The target is a CHY-type domain-containing protein.

Target sequence: MKSVHGVPVYGVDLDAETRCAHYDSDRDVVALRFGCCDSYYACHACHEAVTDHEAQVWPRSRFDEAAVLCGVCGATLTPEAYFDAANRCPACDAAFNPGCRAHRDRYFETE

Starting minibinder: GIQQIVDFIDNDPADDMRDVLDDALNEIARLMGQFSESEYPRLTDAAVDALERHFRRREGRPPSAEDQRFFERARKEIHNVLHF

Folding the sequences together gives this model.
Amino acid sequence: MKSVHGVPVYGVDLDAETRCAHYDSDRDVVALRFGCCDSYYACHACHEAVTDHEAQVWPRSRFDEAAVLCGVCGATLTPEAYFDAANRCPACDAAFNPGCRAHRDRYFETE
Amino acid sequence: GIQQIVDFIDNDPADDMRDVLDDALNEIARLMGQFSESEYPRLTDAAVDALERHFRRREGRPPSAEDQRFFERARKEIHNVLHF
């Protein structure tokens, strides 16, 4: 566990902006909240590496809650705010890895 | 397909190569549902090749050792888009 802007984040070899052992590029600064354990992880592979349970995506019933963390500034975003942000943080303008939004079905319940 | 991404990069009017890469990453993400994972190596190679061609056209010279580090980073960033 690493505290990132006061938010607990889990994963392997985390840096201060939520990069991890699996994704450590400049844009890899997003952590995602998982429905199974209600916690932020740096990526799906981090969740698999550090937990003993199956990943469950963030459920649509909780889309009114924040489920995405910007590792650069600490802003938390609802899934809708994240999807609408065009792969940039709406608070600090940090560039996000566009693969995270493109793989939305891996992290969010999509119907 | 892959040619759409290659053409997108080849015709990008952006002023510097970091912007060309940023645009390429967004386009790859937009189209990635068209590809299976078995195609990802070919897509990555084609995109990096297109970035290098774009560089050669703008600069009128081959990449230096420092410029090659940019293309190495680009390959890593494309991989991270495709696999996150």

All structures and binding outcomes here are computed, not measured.

## Design 1: F84->W

The binder's last residue, F84, rests against target Y23, L32, C43, G99, C100 and Y107, with backbone hydrogen bonds to H44, R106 and Y107. Against the starting design, the initial reference, F84->W is predicted to lose on binding. No reliable pose emerges, perhaps because the larger indole overfills the site. F84 stays.

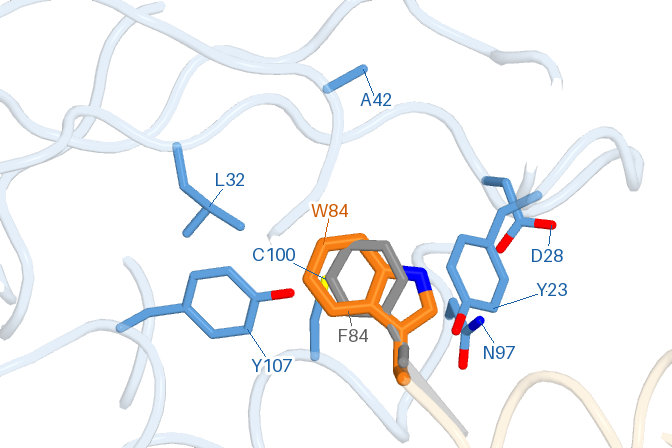
F84->W among target Y23, L32, C100 and Y107, with the old side chain gray, the new one orange and target residues blue. Only one of the repeated predictions is pictured each time, with dashes for its possible hydrogen bonds; the description keeps to bonds found in a majority of the models.

## Design 2: F84->V

Valine replaces the same terminal ring, which reaches from target Y23 to L32, C43 and Y107. With F84->V, the binder ranks above the reference in predicted binding. V84 touches target Y23, G99 and C100 and makes backbone hydrogen bonds to H103 and R106. Binder H83 gains packing against target Y23, while binder N80 loses its hydrogen bond to target S25. A compact side chain may let the tail settle better. This becomes the reference.

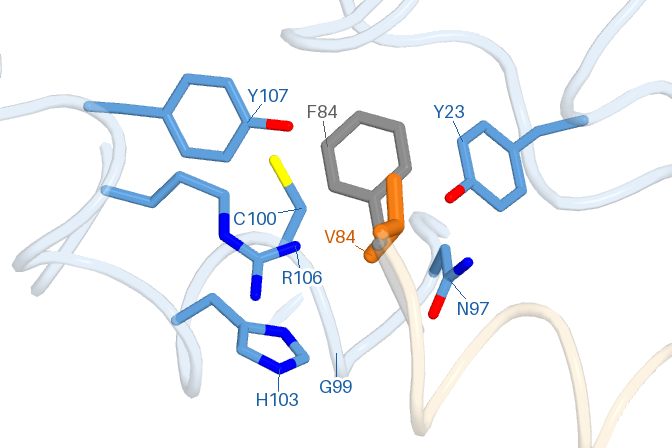
F84->V with target Y23, G99, C100, H103 and R106.

## Design 3: A29->S + V84->H

Binder A29, in helix 2, touches target P98, and binder V84 touches target Y23, G99 and C100. The predicted effect of the pair is much weaker binding. The binder cannot be placed with confidence. Both swaps bring polar groups into largely nonpolar contacts, so either could be responsible. Neither is kept.

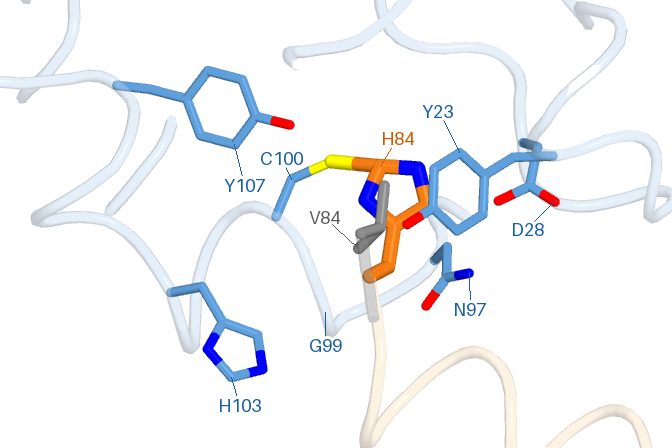
V84->H with target Y23, G99, C100 and H103.

## Design 4: V81->F

Binder V81, in helix 4, sits against target P98. Benchmarked against the reference, V81->F ranks far lower for computed binding. There is no dependable pose to inspect, but a phenyl ring may be too large for the gap between helix and proline. V81 stays.

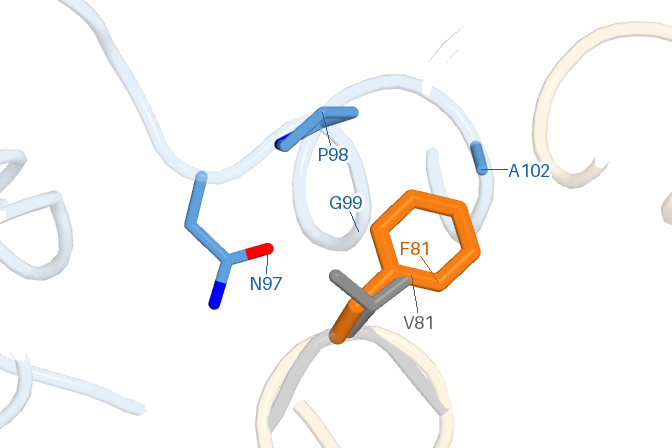
V81->F beside target N97, P98, G99 and A102.

## Design 5: M32->H

Binder M32, in helix 2, lies against target A102 and H103. Following M32->H, the binder is expected to hold the target more tightly. H32 keeps both partners, and hydrogen bonds appear from binder N26 to target N87 and from binder E77 to target S25. The more rigid, polar ring may seat the helices more favorably. The swap joins the reference.

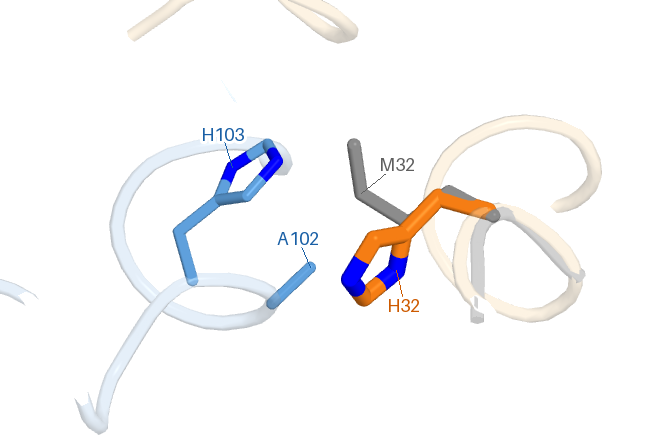
M32->H beside target A102 and H103.

## Design 6: H83->R

Binder H83 ends helix 4, touching target Y23 and making backbone hydrogen bonds to Y23 and R106. Against the reference, H83->R likely ties on modelled binding. R83 makes the same contacts, plausibly because backbone bonds depend little on the side chain. The reference keeps H83.

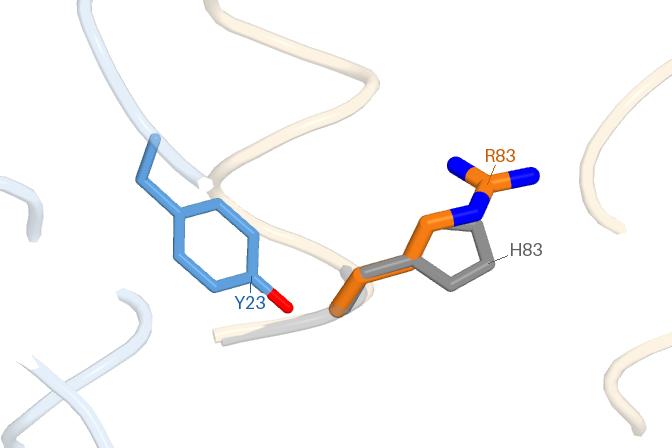
H83->R next to target Y23.

## Design 7: K76->Y

Binder K76, in helix 4, forms a salt bridge with target D24 and leans on S25. With K76->Y, the binder is predicted to rank below the reference. Y76 still touches target S25 and now hydrogen-bonds to D24. The stiff aromatic ring may suit this polar loop poorly. K76 stays.

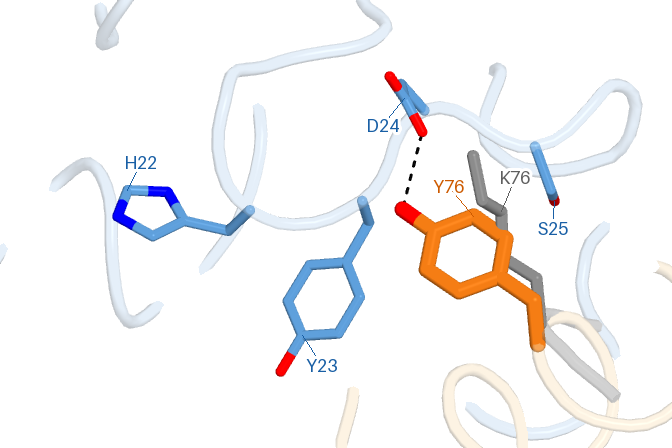
K76->Y along target H22, Y23, D24 and S25.

## Design 8: V84->F

This swap restores the starting residue where binder V84 meets target Y23, G99 and C100. The computed effect is that binding gets weaker. F84 again reaches target L32, C43 and Y107, and its backbone bonds to Y107 in place of H103. Wider contact does not pay here, possibly because fitting the ring strains the tail. V84 stays.

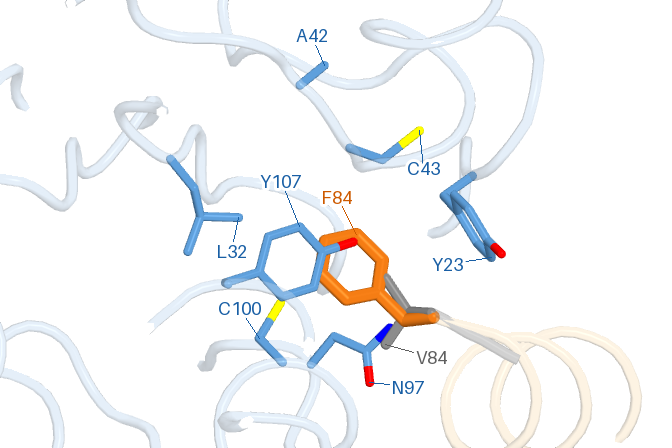
V84->F among target Y23, L32, C43, C100 and Y107.

## Design 9: L25->H + V81->L

Binder L25, in helix 2, lies along target R27, while binder V81 meets target P98. Compared with the reference, this variant ranks far lower for predicted binding. No trustworthy pose results. Leucine may crowd the proline, or histidine may pack poorly against the arginine, but the effects cannot be separated. Both swaps are dropped.

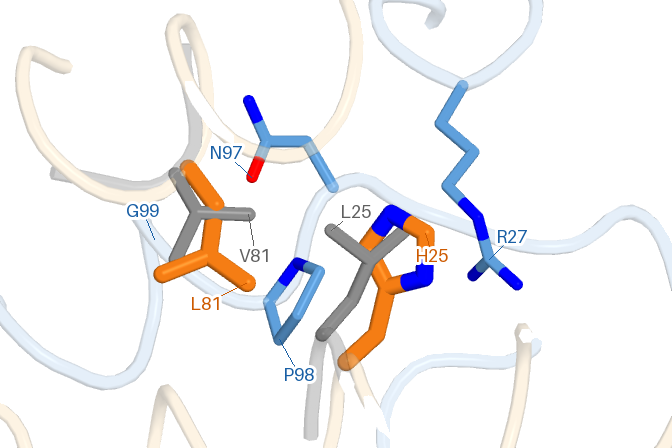
L25->H + V81->L with target R27, N97, P98 and G99.

## Design 10: K76->L

Leucine removes the charge of binder K76, which pairs with target D24 and touches S25. Following K76->L, the binder is expected to bind about as tightly as the reference. L76 retains only the contact with target S25, suggesting that the salt bridge is dispensable. The reference is unchanged.

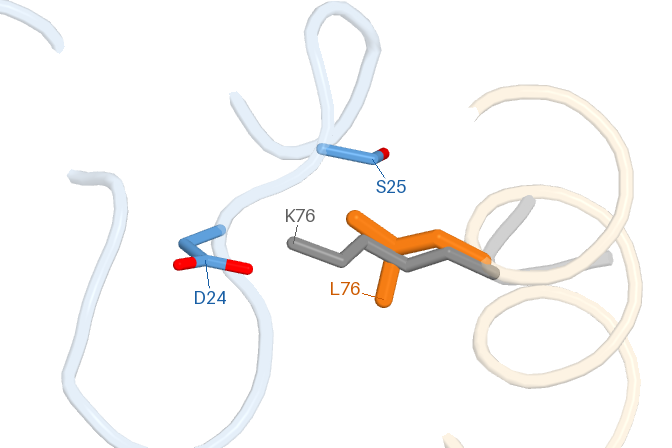
K76->L beside target D24 and S25.

## Design 11: E77->L

Binder E77, in helix 4, rests against target S25 and R27, hydrogen-bonding to the first and salt-bridging to the second, but also sits near the like-charged D26. Against the reference, E77->L is predicted to win on binding.

L77 keeps the packing without the polar bonds. Binder R73 gains a salt bridge to target D26, though it is also near the positive R27, and binder N26 loses its bond to target N87. Relief of repulsion and the new charge pair may outweigh the losses. L77 is carried forward.

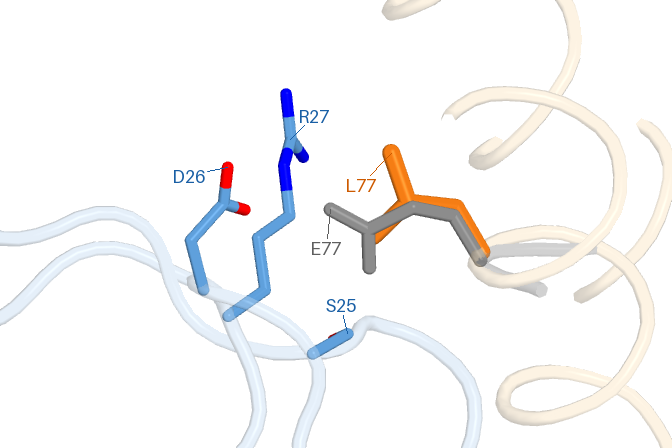
E77->L beside target S25, D26 and R27.

## Design 12: K76->R

Arginine preserves the positive charge with which binder K76 engages target D24, next to its contact with S25. With K76->R, the binder falls below the reference in computed binding. R76 only grazes target D24, so the broad guanidinium group may fit this spot less well. K76 stays.

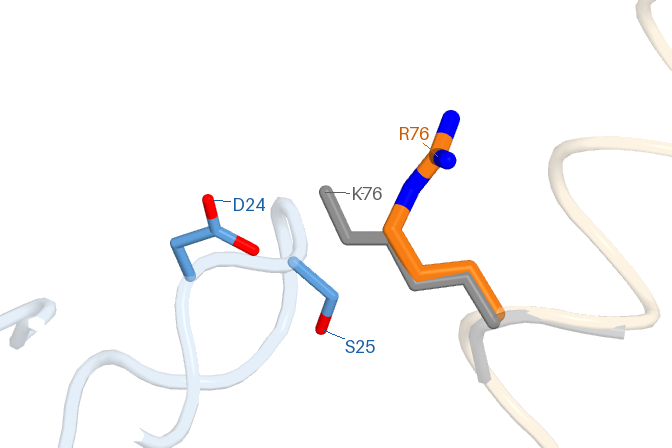
K76->R near target D24 and S25.

## Design 13: V81->F

Binder V81 still contacts target P98, and the swap now comes in a reference carrying H32 and L77. Its modelled effect is that binding gets far weaker. Again no credible pose appears, consistent with a size limit that the other swaps have not relieved. V81 stays.

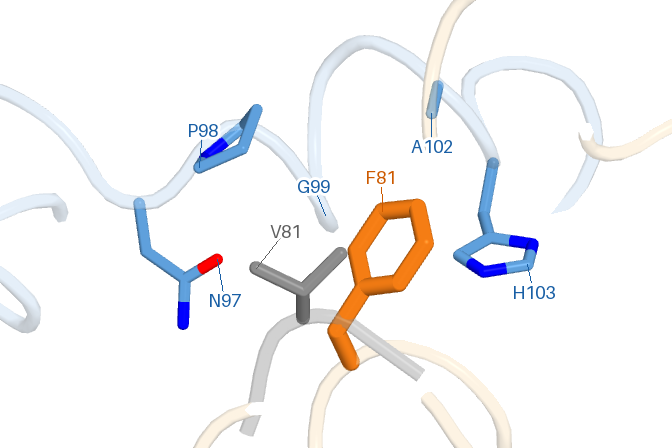
V81->F with target P98, G99, A102 and H103.

## Design 14: H54->R + H83->R

Binder H54, in helix 3, has no lasting target contact. Binder H83 touches target Y23 and makes backbone bonds to Y23 and R106. Benchmarked against the reference, the pair ranks higher for predicted binding.

R54 likewise finds no steady partner, while R83 keeps the old contacts and adds a backbone hydrogen bond to target H44. That bond may help, but H83->R alone ties in an earlier background, so neither swap can take sole credit. Both enter the reference.

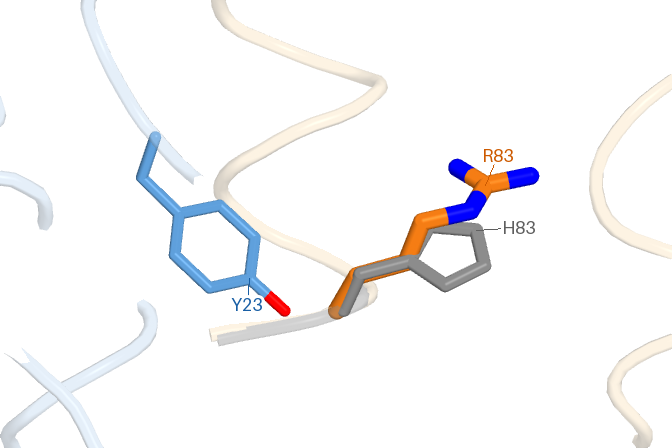
H83->R alongside target Y23.

## Design 15: A29->S

Serine adds a hydroxyl where the methyl of binder A29 meets target P98. Following A29->S, the binder is expected to bind less tightly. S29 still touches that proline and gains a hydrogen bond to its backbone. The contacts alone do not explain the loss, though stripping water from the hydroxyl may cost more than the bond returns. A29 stays.

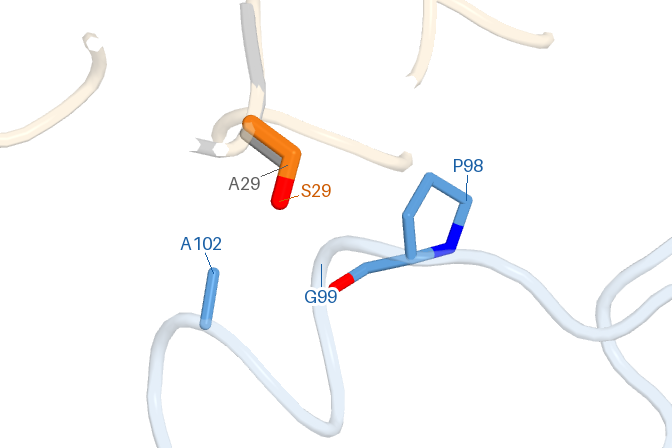
A29->S beside target P98, G99 and A102.

## Design 16: A29->D + K76->L

Binder A29 touches target P98, and binder K76 contacts target D24 and S25. Against the reference, the pair is predicted to lose heavily on binding. The binder's placement becomes uncertain. Since K76->L alone ties in an earlier background, suspicion falls on pressing a charged aspartate against the proline, although A29->D is not tested alone. Neither swap is kept.

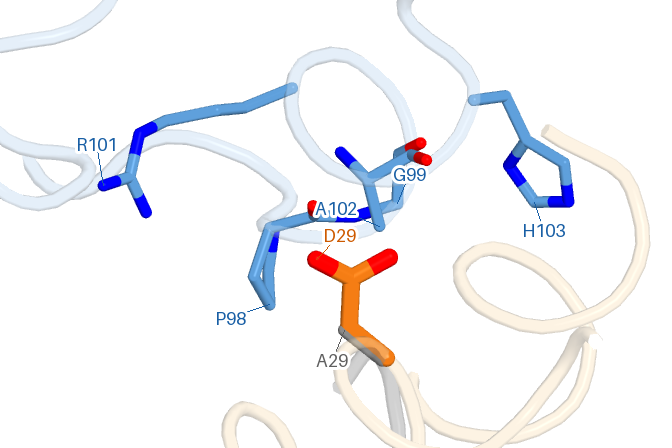
A29->D, laid onto the earlier design's pose, with target P98, G99, R101 and A102.

## What the target wants

The best overall is design 14, carrying M32->H + H54->R + E77->L + H83->R + F84->V. It ranks far above the start in predicted binding, and its interface is modelled with confidence.

Final sequence: GIQQIVDFIDNDPADDMRDVLDDALNEIARLHGQFSESEYPRLTDAAVDALERRFRRREGRPPSAEDQRFFERARKLIHNVLRV

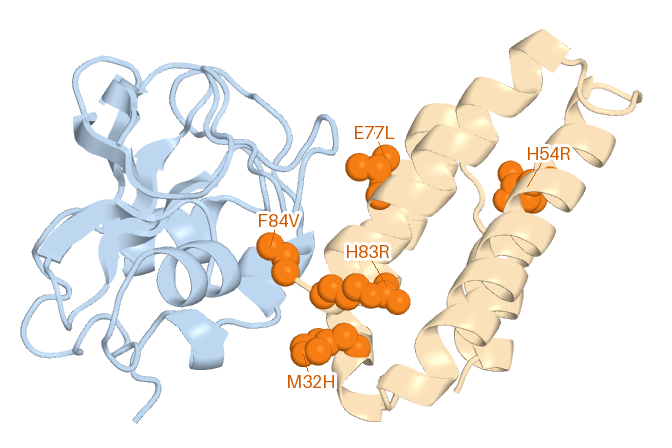
The whole final complex, with the target pale blue, the binder pale orange and side chains that differ from the start as orange spheres.

The predictions favor an interface carried by binder helices 2 and 4 and the tail. Binder L82, R83 and V84 together make backbone hydrogen bonds to target Y23, H44, H103 and R106. Binder N80 engages target Y23, D28 and N97, binder D22 and L25 meet target R27, and binder N26 again bonds to target N87, though none of these binder residues is varied alone.

Against target P98, the predictions favor small nonpolar side chains, as in binder A29 and V81. Variants with added polarity at 29 or added bulk at 81 all fare worse. At binder position 84, compact valine is preferred to an aromatic ring, even one that touches more of the target. At binder 32, histidine is favored over methionine against target A102 and H103.

Along the target's charged D24 to R27 loop, the predictions favor neutral leucine over glutamate at binder 77, with binder R73 pairing with target D26. Binder position 76 accepts lysine or leucine, while tyrosine and arginine are best avoided. The arginines at binder 54 and 83 are supported only as a pair.